Client: The target is a CDI immunity protein domain-containing protein from Bacillales, possibly just one domain of it: MRSKLQEKDLLEQIHFPVIAFFNTVPSSNFMRTVEQMSVGIGTGINAVDCSFPDDVEEDEEKFDGVRFSVHDEEVILNYVTFYYYLNLACKNYVDAFPDDRNELENYLSSIRKRYLH

The starting design is a 94-residue minibinder: PSKEAVQAAIERLKELQAQIDEAAEGVDENPDADKVLLALLDKVKEAVKDFPDTLEIADAAYFTVSYLINKGSPMKKVYEVAQGYMIDAIQQLQ

In silico complex, binder last:
Amino acid sequence: MRSKLQEKDLLEQIHFPVIAFFNTVPSSNFMRTVEQMSVGIGTGINAVDCSFPDDVEEDEEKFDGVRFSVHDEEVILNYVTFYYYLNLACKNYVDAFPDDRNELENYLSSIRKRYLH
Amino acid sequence: PSKEAVQAAIERLKELQAQIDEAAEGVDENPDADKVLLALLDKVKEAVKDFPDTLEIADAAYFTVSYLINKGSPMKKVYEVAQGYMIDAIQQLQ
Repeated sequence: MRSKLQEKDLLEQIHFPVIAFFNTVPSSNFMRTVEQMSVGIGTGINAVDCSFPDDVEEDEEKFDGVRFSVHDEEVILNYVTFYYYLNLACKNYVDAFPDDRNELENYLSSIRKRYLH
Repeated sequence: PSKEAVQAAIERLKELQAQIDEAAEGVDENPDADKVLLALLDKVKEAVKDFPDTLEIADAAYFTVSYLINKGSPMKKVYEVAQGYMIDAIQQLQ
């Protein structure tokens, strides 16, 4: 399978942790990852992390947006920018796994409703 | 993939992990630390080429490490990133 995001997709170089995240999550876990995003739940593995505001512990500083990290390199995206990368990753995923298109679009619709209105 | 193939891949990844860990200890004394790490990550990709999900992790490791090297990140940090990817790759096979 091709990478879900490529360096040419970057709107800014500091967004590289977004590429790292979406390309590290294995394709077999991608649908669950997007489903979790649709309800404001991130995913963290040893190399990469995606966090939503409600994922952080009470003693951490609250943020607005979606945080992506690889080690200590992190970026917080506003929801419009988050959706840009997510939608692109989903298009590339569906190219490889077309049977998942309708379910994935339902998650994307939920994400738009939750964060972009 | 057979259980024997999966176990052999796990053992190979643990060998490569140990080599990355050893290289990380000498990172400040090795002007070629970047090349050593990329060569080890190429071996990781070869070790898991028959395991698509794990290969995705290995490919992501190579690109992330390359990005960090090209932006001038300290090699100690770059090795720590690679070490995290090795844990993820091994866990994916288990």

Where do they meet?

Consultant: The binder's helix 3 runs past target residues K4, Q13, F16 and N23 to S28. Its helix 4 meets target T24, P26, I45 to A47 and V70 to E73. All structures and binding changes here are computed predictions, not observations.

Client: Judge the binder variant D53H+E80K+Q92F: does binding drop?

Consultant: Yes, it is predicted to drop. H53 rests against target S27 and S28 but lacks the aspartate's hydrogen bonds to S28. K80 still touches target H71 without hydrogen bonding, and F92 takes over the contact with target P26. The lost bonds may explain it, though no single substitution can be blamed.

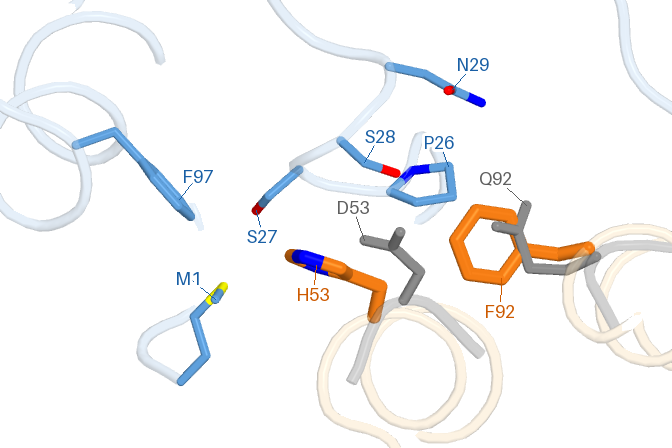
D53H and Q92F near target P26, S27 and S28, with old side chains gray, new ones orange and target residues blue. Dashes in these pictures mark polar contacts in a single prediction; the description keeps to bonds found in a majority of the models.

Client: Does F63M+Y67R+L68Y sacrifice binding strength?

Consultant: No, predicted strength improves, making this the baseline. F63 only grazes target F16, whereas flexible M63 lies against both F16 and I19. R67 keeps the tyrosine's contacts and adds a salt bridge to target E7 and another hydrogen bond to Q13. Y68 hydrogen bonds to target E73, which loses its salt bridges to binder K71 and K77. Any of the three could contribute.

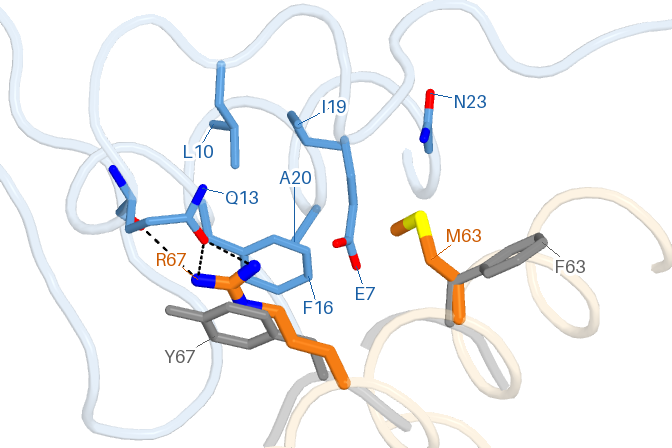
Y67R and F63M beside target E7, Q13, F16 and I19.

Client: Is E56F worth pursuing for binding?

Consultant: No, it is predicted to bind far worse. E56 forms a salt bridge with target K4 and hydrogen bonds to the backbone and side chain of S27. Phenylalanine can do neither and only leans on target M1.

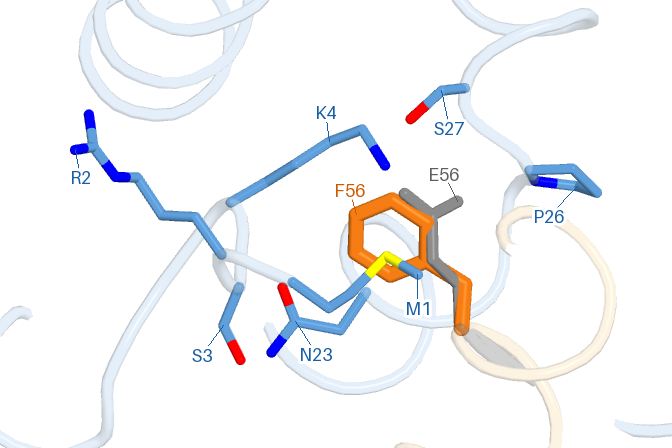
E56F with target M1, K4 and S27.

Client: Does I57D render the binder less effective?

Consultant: Yes, far less effective in the prediction, with no reliable placement on the target. I57 sits against target P26, and a charged group probably suits that nonpolar ring poorly.

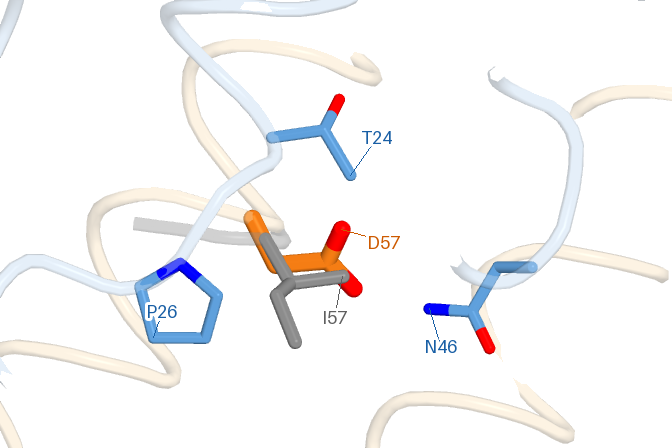
I57D near target T24, P26 and N46.

Client: Judge R67K+Y85R+I87V: does binding drop?

Consultant: Yes, computed binding drops sharply. The baseline has R67 on target E7, Q13 and F16, Y85 on T24 and A47, and I87 on N46. The variant's position is too uncertain to say which contacts fail.

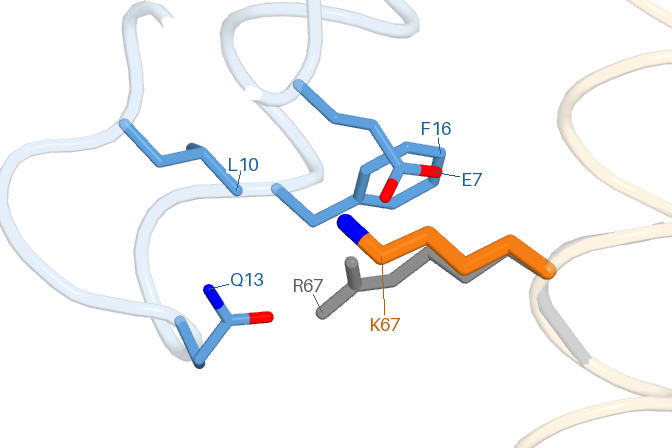
R67K, with the variant laid onto the earlier design's pose, near target E7, Q13 and F16.

Client: Does E56N sacrifice strength?

Consultant: Yes, a great deal of predicted strength. Asparagine keeps both hydrogen bonds to target S27 but loses the salt bridge to K4, and binder I57 comes off target P26. Hydrogen bonding alone seems insufficient here.

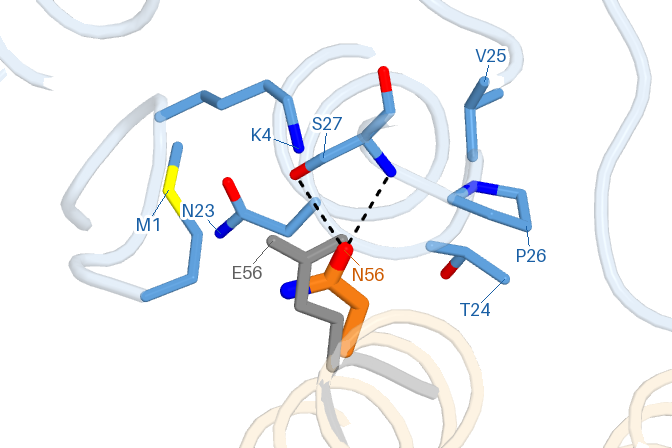
E56N with target K4, P26 and S27.

Client: Is K71R+E80Y+D88E worth pursuing?

Consultant: No, it is expected to bind worse. R71 gains a salt bridge to target E73, while Y80 trades a hydrogen bond to target H71 for packing. D88 accepts hydrogen bonds from the backbone of target N46 and A47; the longer E88 holds N46 but misses A47. The losses apparently outweigh the gains.

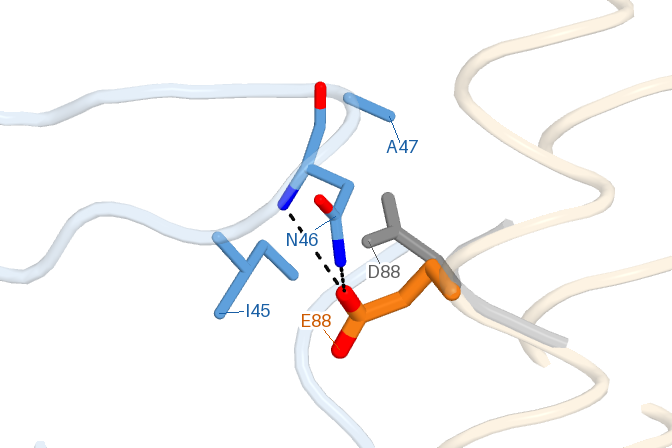
D88E beside target I45, N46 and A47.

Client: Does P74D make the binder less effective?

Consultant: No, it is modelled as more effective and becomes the baseline. Neither residue at this loop position touches the target steadily. Binder D53 gains some packing on target S28, but the contacts don't really explain the improvement.

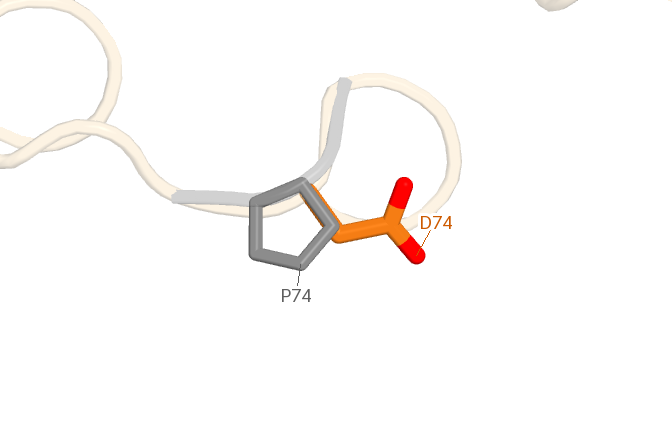
P74D, with no target residue close enough to draw.

Client: Judge Y85R alone: does binding drop?

Consultant: Yes, steeply, by the prediction. Arginine keeps the hydrogen bond to target T24 and the contact with A47, but no longer packs against T24. Binder I57 also loses target P26, and binder K77 its salt bridge to target D72. The tyrosine ring likely helps seat the wider interface.

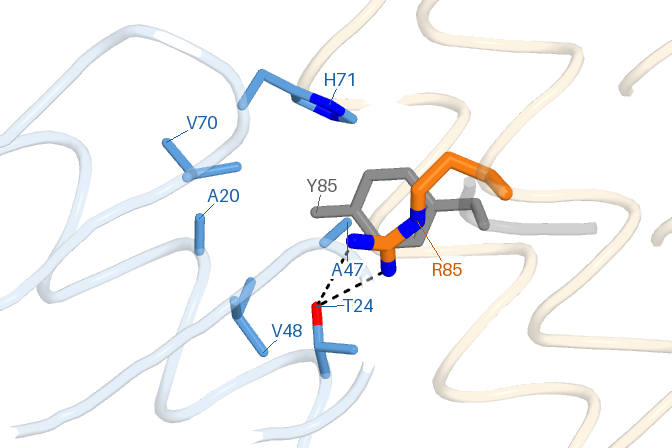
Y85R among target T24, A47, V48 and V70.

Client: Does E56D sacrifice strength?

Consultant: Yes, predicted strength falls, though less than with asparagine. Aspartate keeps the charge and the hydrogen bonds to target S27, but loses the packing there and the salt bridge to K4. It is probably too short.

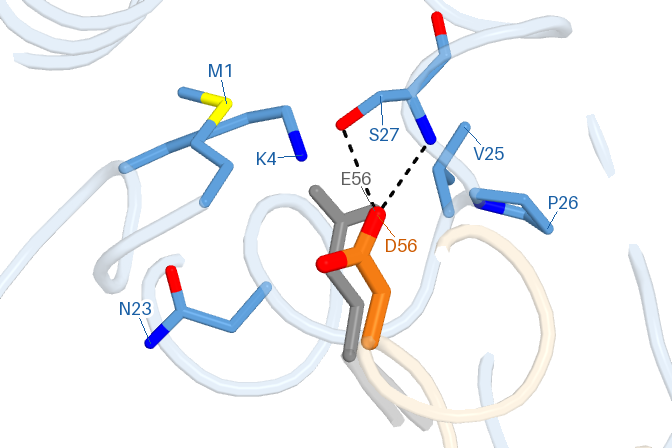
E56D with target K4 and S27.

Client: Is Q17E worth pursuing?

Consultant: Not for binding, which is predicted to stay about the same. Neither side chain at this helix 1 position makes steady contact with the target. The baseline keeps Q17.

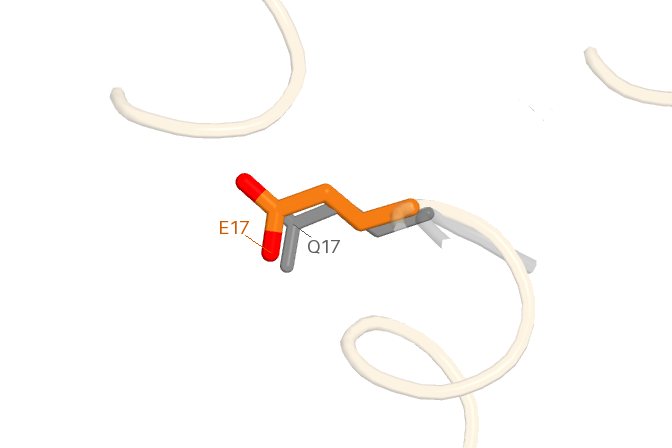
Q17E, with no target residue near enough to show.

Client: Does V81N+Y85R+D88L leave the binder less effective?

Consultant: Yes, far less in the model, which finds no dependable arrangement. V81 ordinarily rests on target H71, and leucine cannot supply D88's hydrogen bonds to target N46 and A47. Still, Y85R is very costly alone, so the other two cannot be judged.

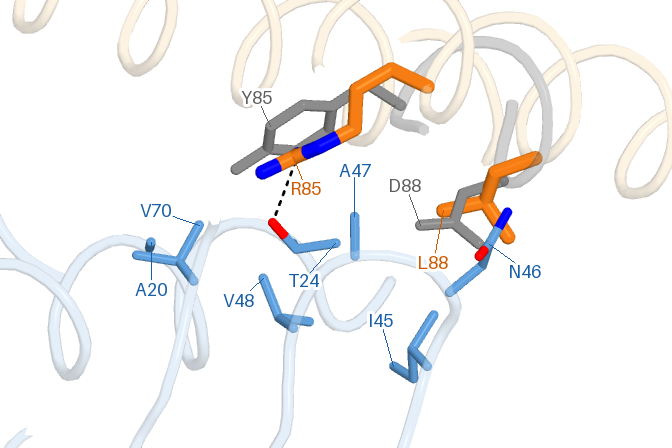
Y85R and D88L near target T24, I45, N46 and A47.

Client: Judge E80D: does binding drop?

Consultant: No, predicted binding holds about steady. E80 packs against target H71 and hydrogen bonds to it, while D80 bonds to it through its own backbone. Shortening seems tolerable here, but the baseline keeps E80.

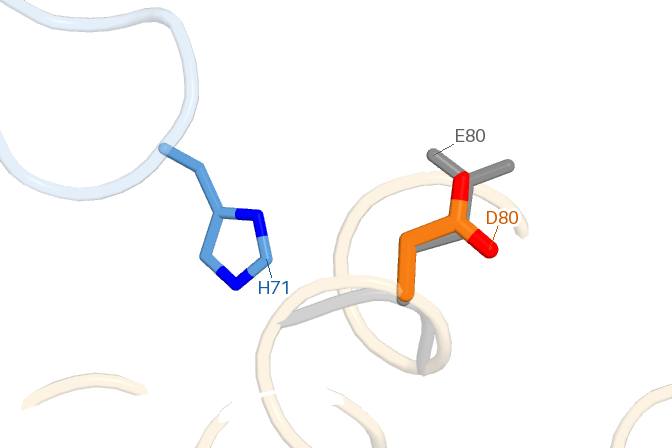
E80D beside target H71.

Client: Does G84L sacrifice strength?

Consultant: No, computed strength improves, and this becomes the baseline. Glycine offers only a backbone hydrogen bond to target N46. Leucine gives that up but packs against target N46, A47 and H71, and binder D88 and Q91 each gain a hydrogen bond to N46. It probably fills a gap and steadies its neighbors.

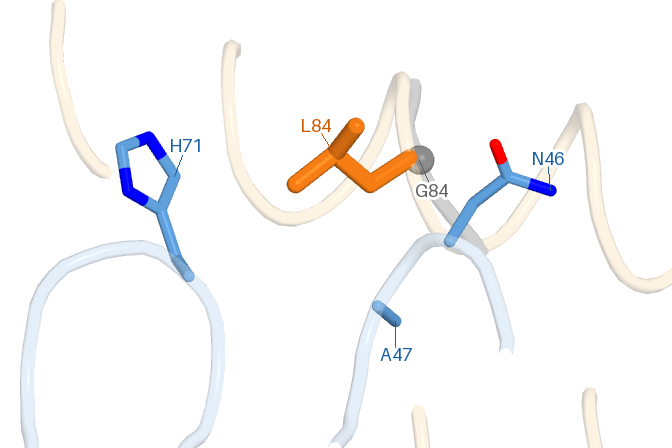
G84L among target N46, A47 and H71.

Client: Is A60F worth pursuing?

Consultant: No, it is predicted to bind worse. Alanine fits against target N23 and T24. The ring reaches F16, I19 and A20 but leaves T24, while binder M63 loses target I19 and binder R67 its bond to the target Q13 backbone. That suggests crowding.

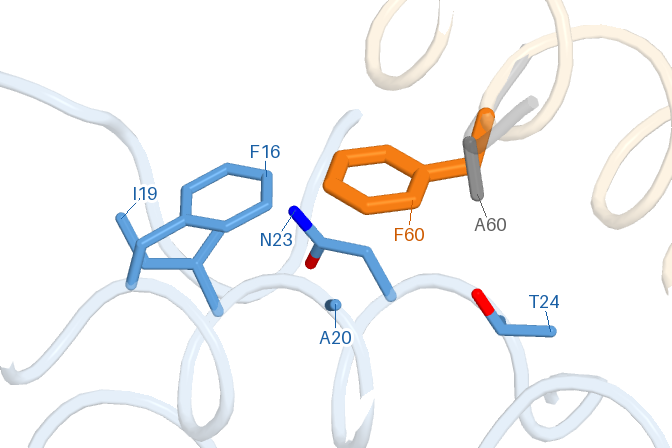
A60F with target F16, I19, A20, N23 and T24.

Client: Does Q91S render the binder less effective?

Consultant: No, about equally effective in the prediction. Serine loses glutamine's hydrogen bond to target N46, so that bond seems dispensable. Q91 stays in the baseline.

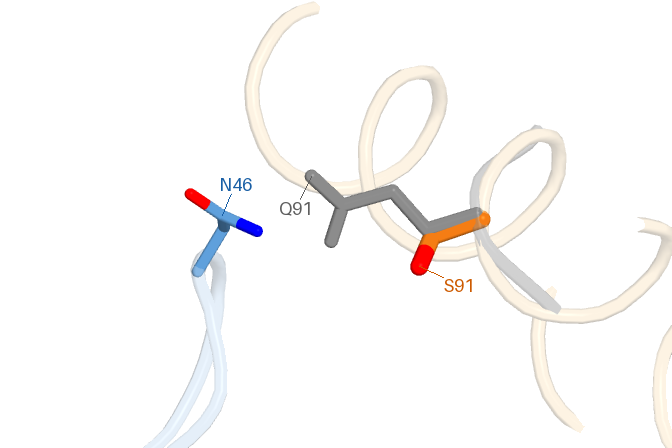
Q91S near target N46.

Client: Judge I57F: does binding drop?

Consultant: Yes, it is expected to drop. Phenylalanine keeps target P26 and adds T24 and I45, but binder I87 loses target N46 and binder Q92 loses target P26. The extra bulk may push helix 4 out of place.

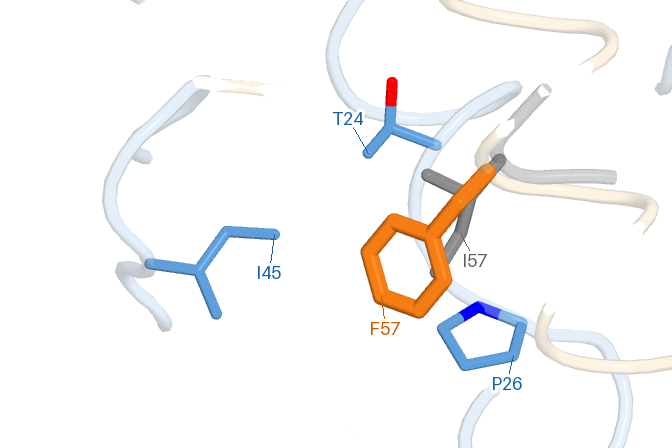
I57F against target T24, P26 and I45.

Client: Does E56K sacrifice strength?

Consultant: Yes, the predicted loss is large, and the binder docks differently. Lysine makes no steady contact in place of the bonds to target K4 and S27. Repulsion from K4 is a plausible reason.

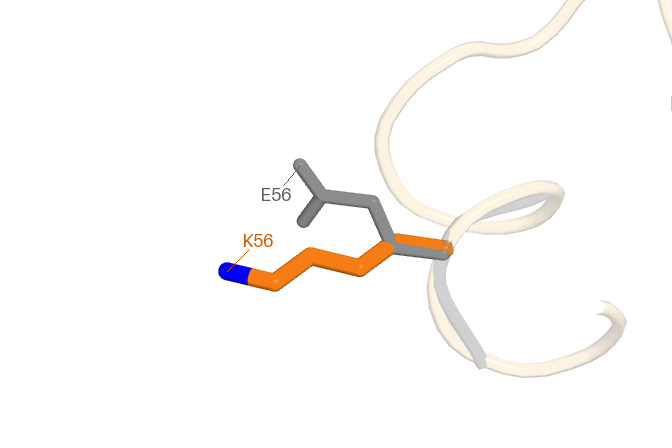
E56K, with the old binder laid onto the new pose and no target residue close enough to draw.

Client: Is I57A+K71R+D88M worth pursuing?

Consultant: No, it is predicted to bind far worse, with no trustworthy pose. Alanine shrinks the side chain that meets target P26, and methionine removes the carboxylate that grips target N46 and A47. K71 hardly touches the target to begin with. The three effects cannot be separated.

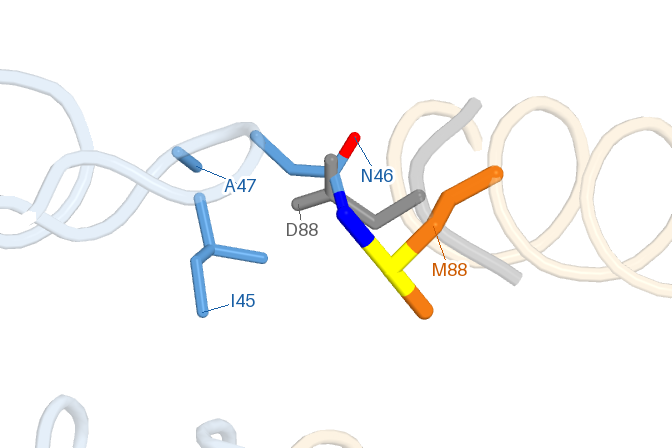
D88M near target I45, N46 and A47.

Client: Which design is best overall?

Consultant: The one carrying F63M+Y67R+L68Y+P74D+G84L. It has a confidently modelled interface and is predicted to bind far better than the start: PSKEAVQAAIERLKELQAQIDEAAEGVDENPDADKVLLALLDKVKEAVKDFPDTLEIADAAYMTVSRYINKGSDMKKVYEVAQLYMIDAIQQLQ

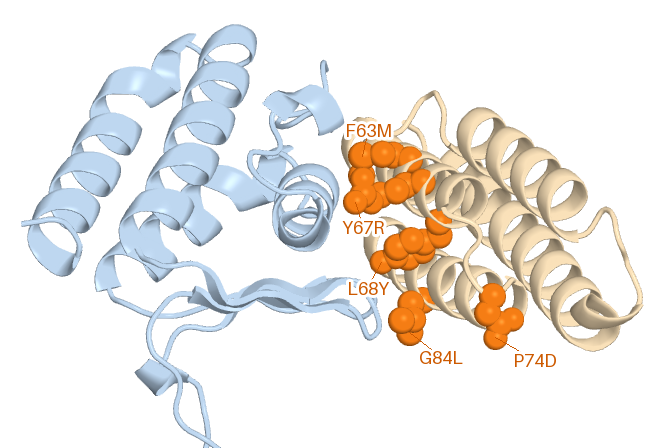
The final complex, with the target pale blue, the binder pale orange and side chains that differ from the start as orange spheres.

Client: What does this target want from a binder?

Consultant: On helix 3, the predictions favor glutamate at 56, with the charge and reach to join target K4 and S27. They favor a medium-sized hydrophobic residue at 57 against target P26, and a small one at 60 against N23 and T24. M63, R67 and Y68 are favored as a set, engaging target F16 and I19, E7 and Q13, and E73 respectively.

On helix 4, they favor leucine at 84 between target N46, A47 and H71, and tyrosine at 85 on T24 and A47. Binder D53 and D88, bonded to target S28 and to N46 and A47, look worth keeping, though they change only alongside other substitutions. Aspartate at 74 is favored for unclear reasons, and positions 17, 80 and 91 tolerate the conservative changes tried.

The predictions argue against shortening, neutralizing or reversing the charge at 56, placing aspartate at 57 or arginine at 85, and forcing aromatic rings into 57 or 60. Added bulk appears to help where it fills a gap and to hurt where it displaces neighboring contacts.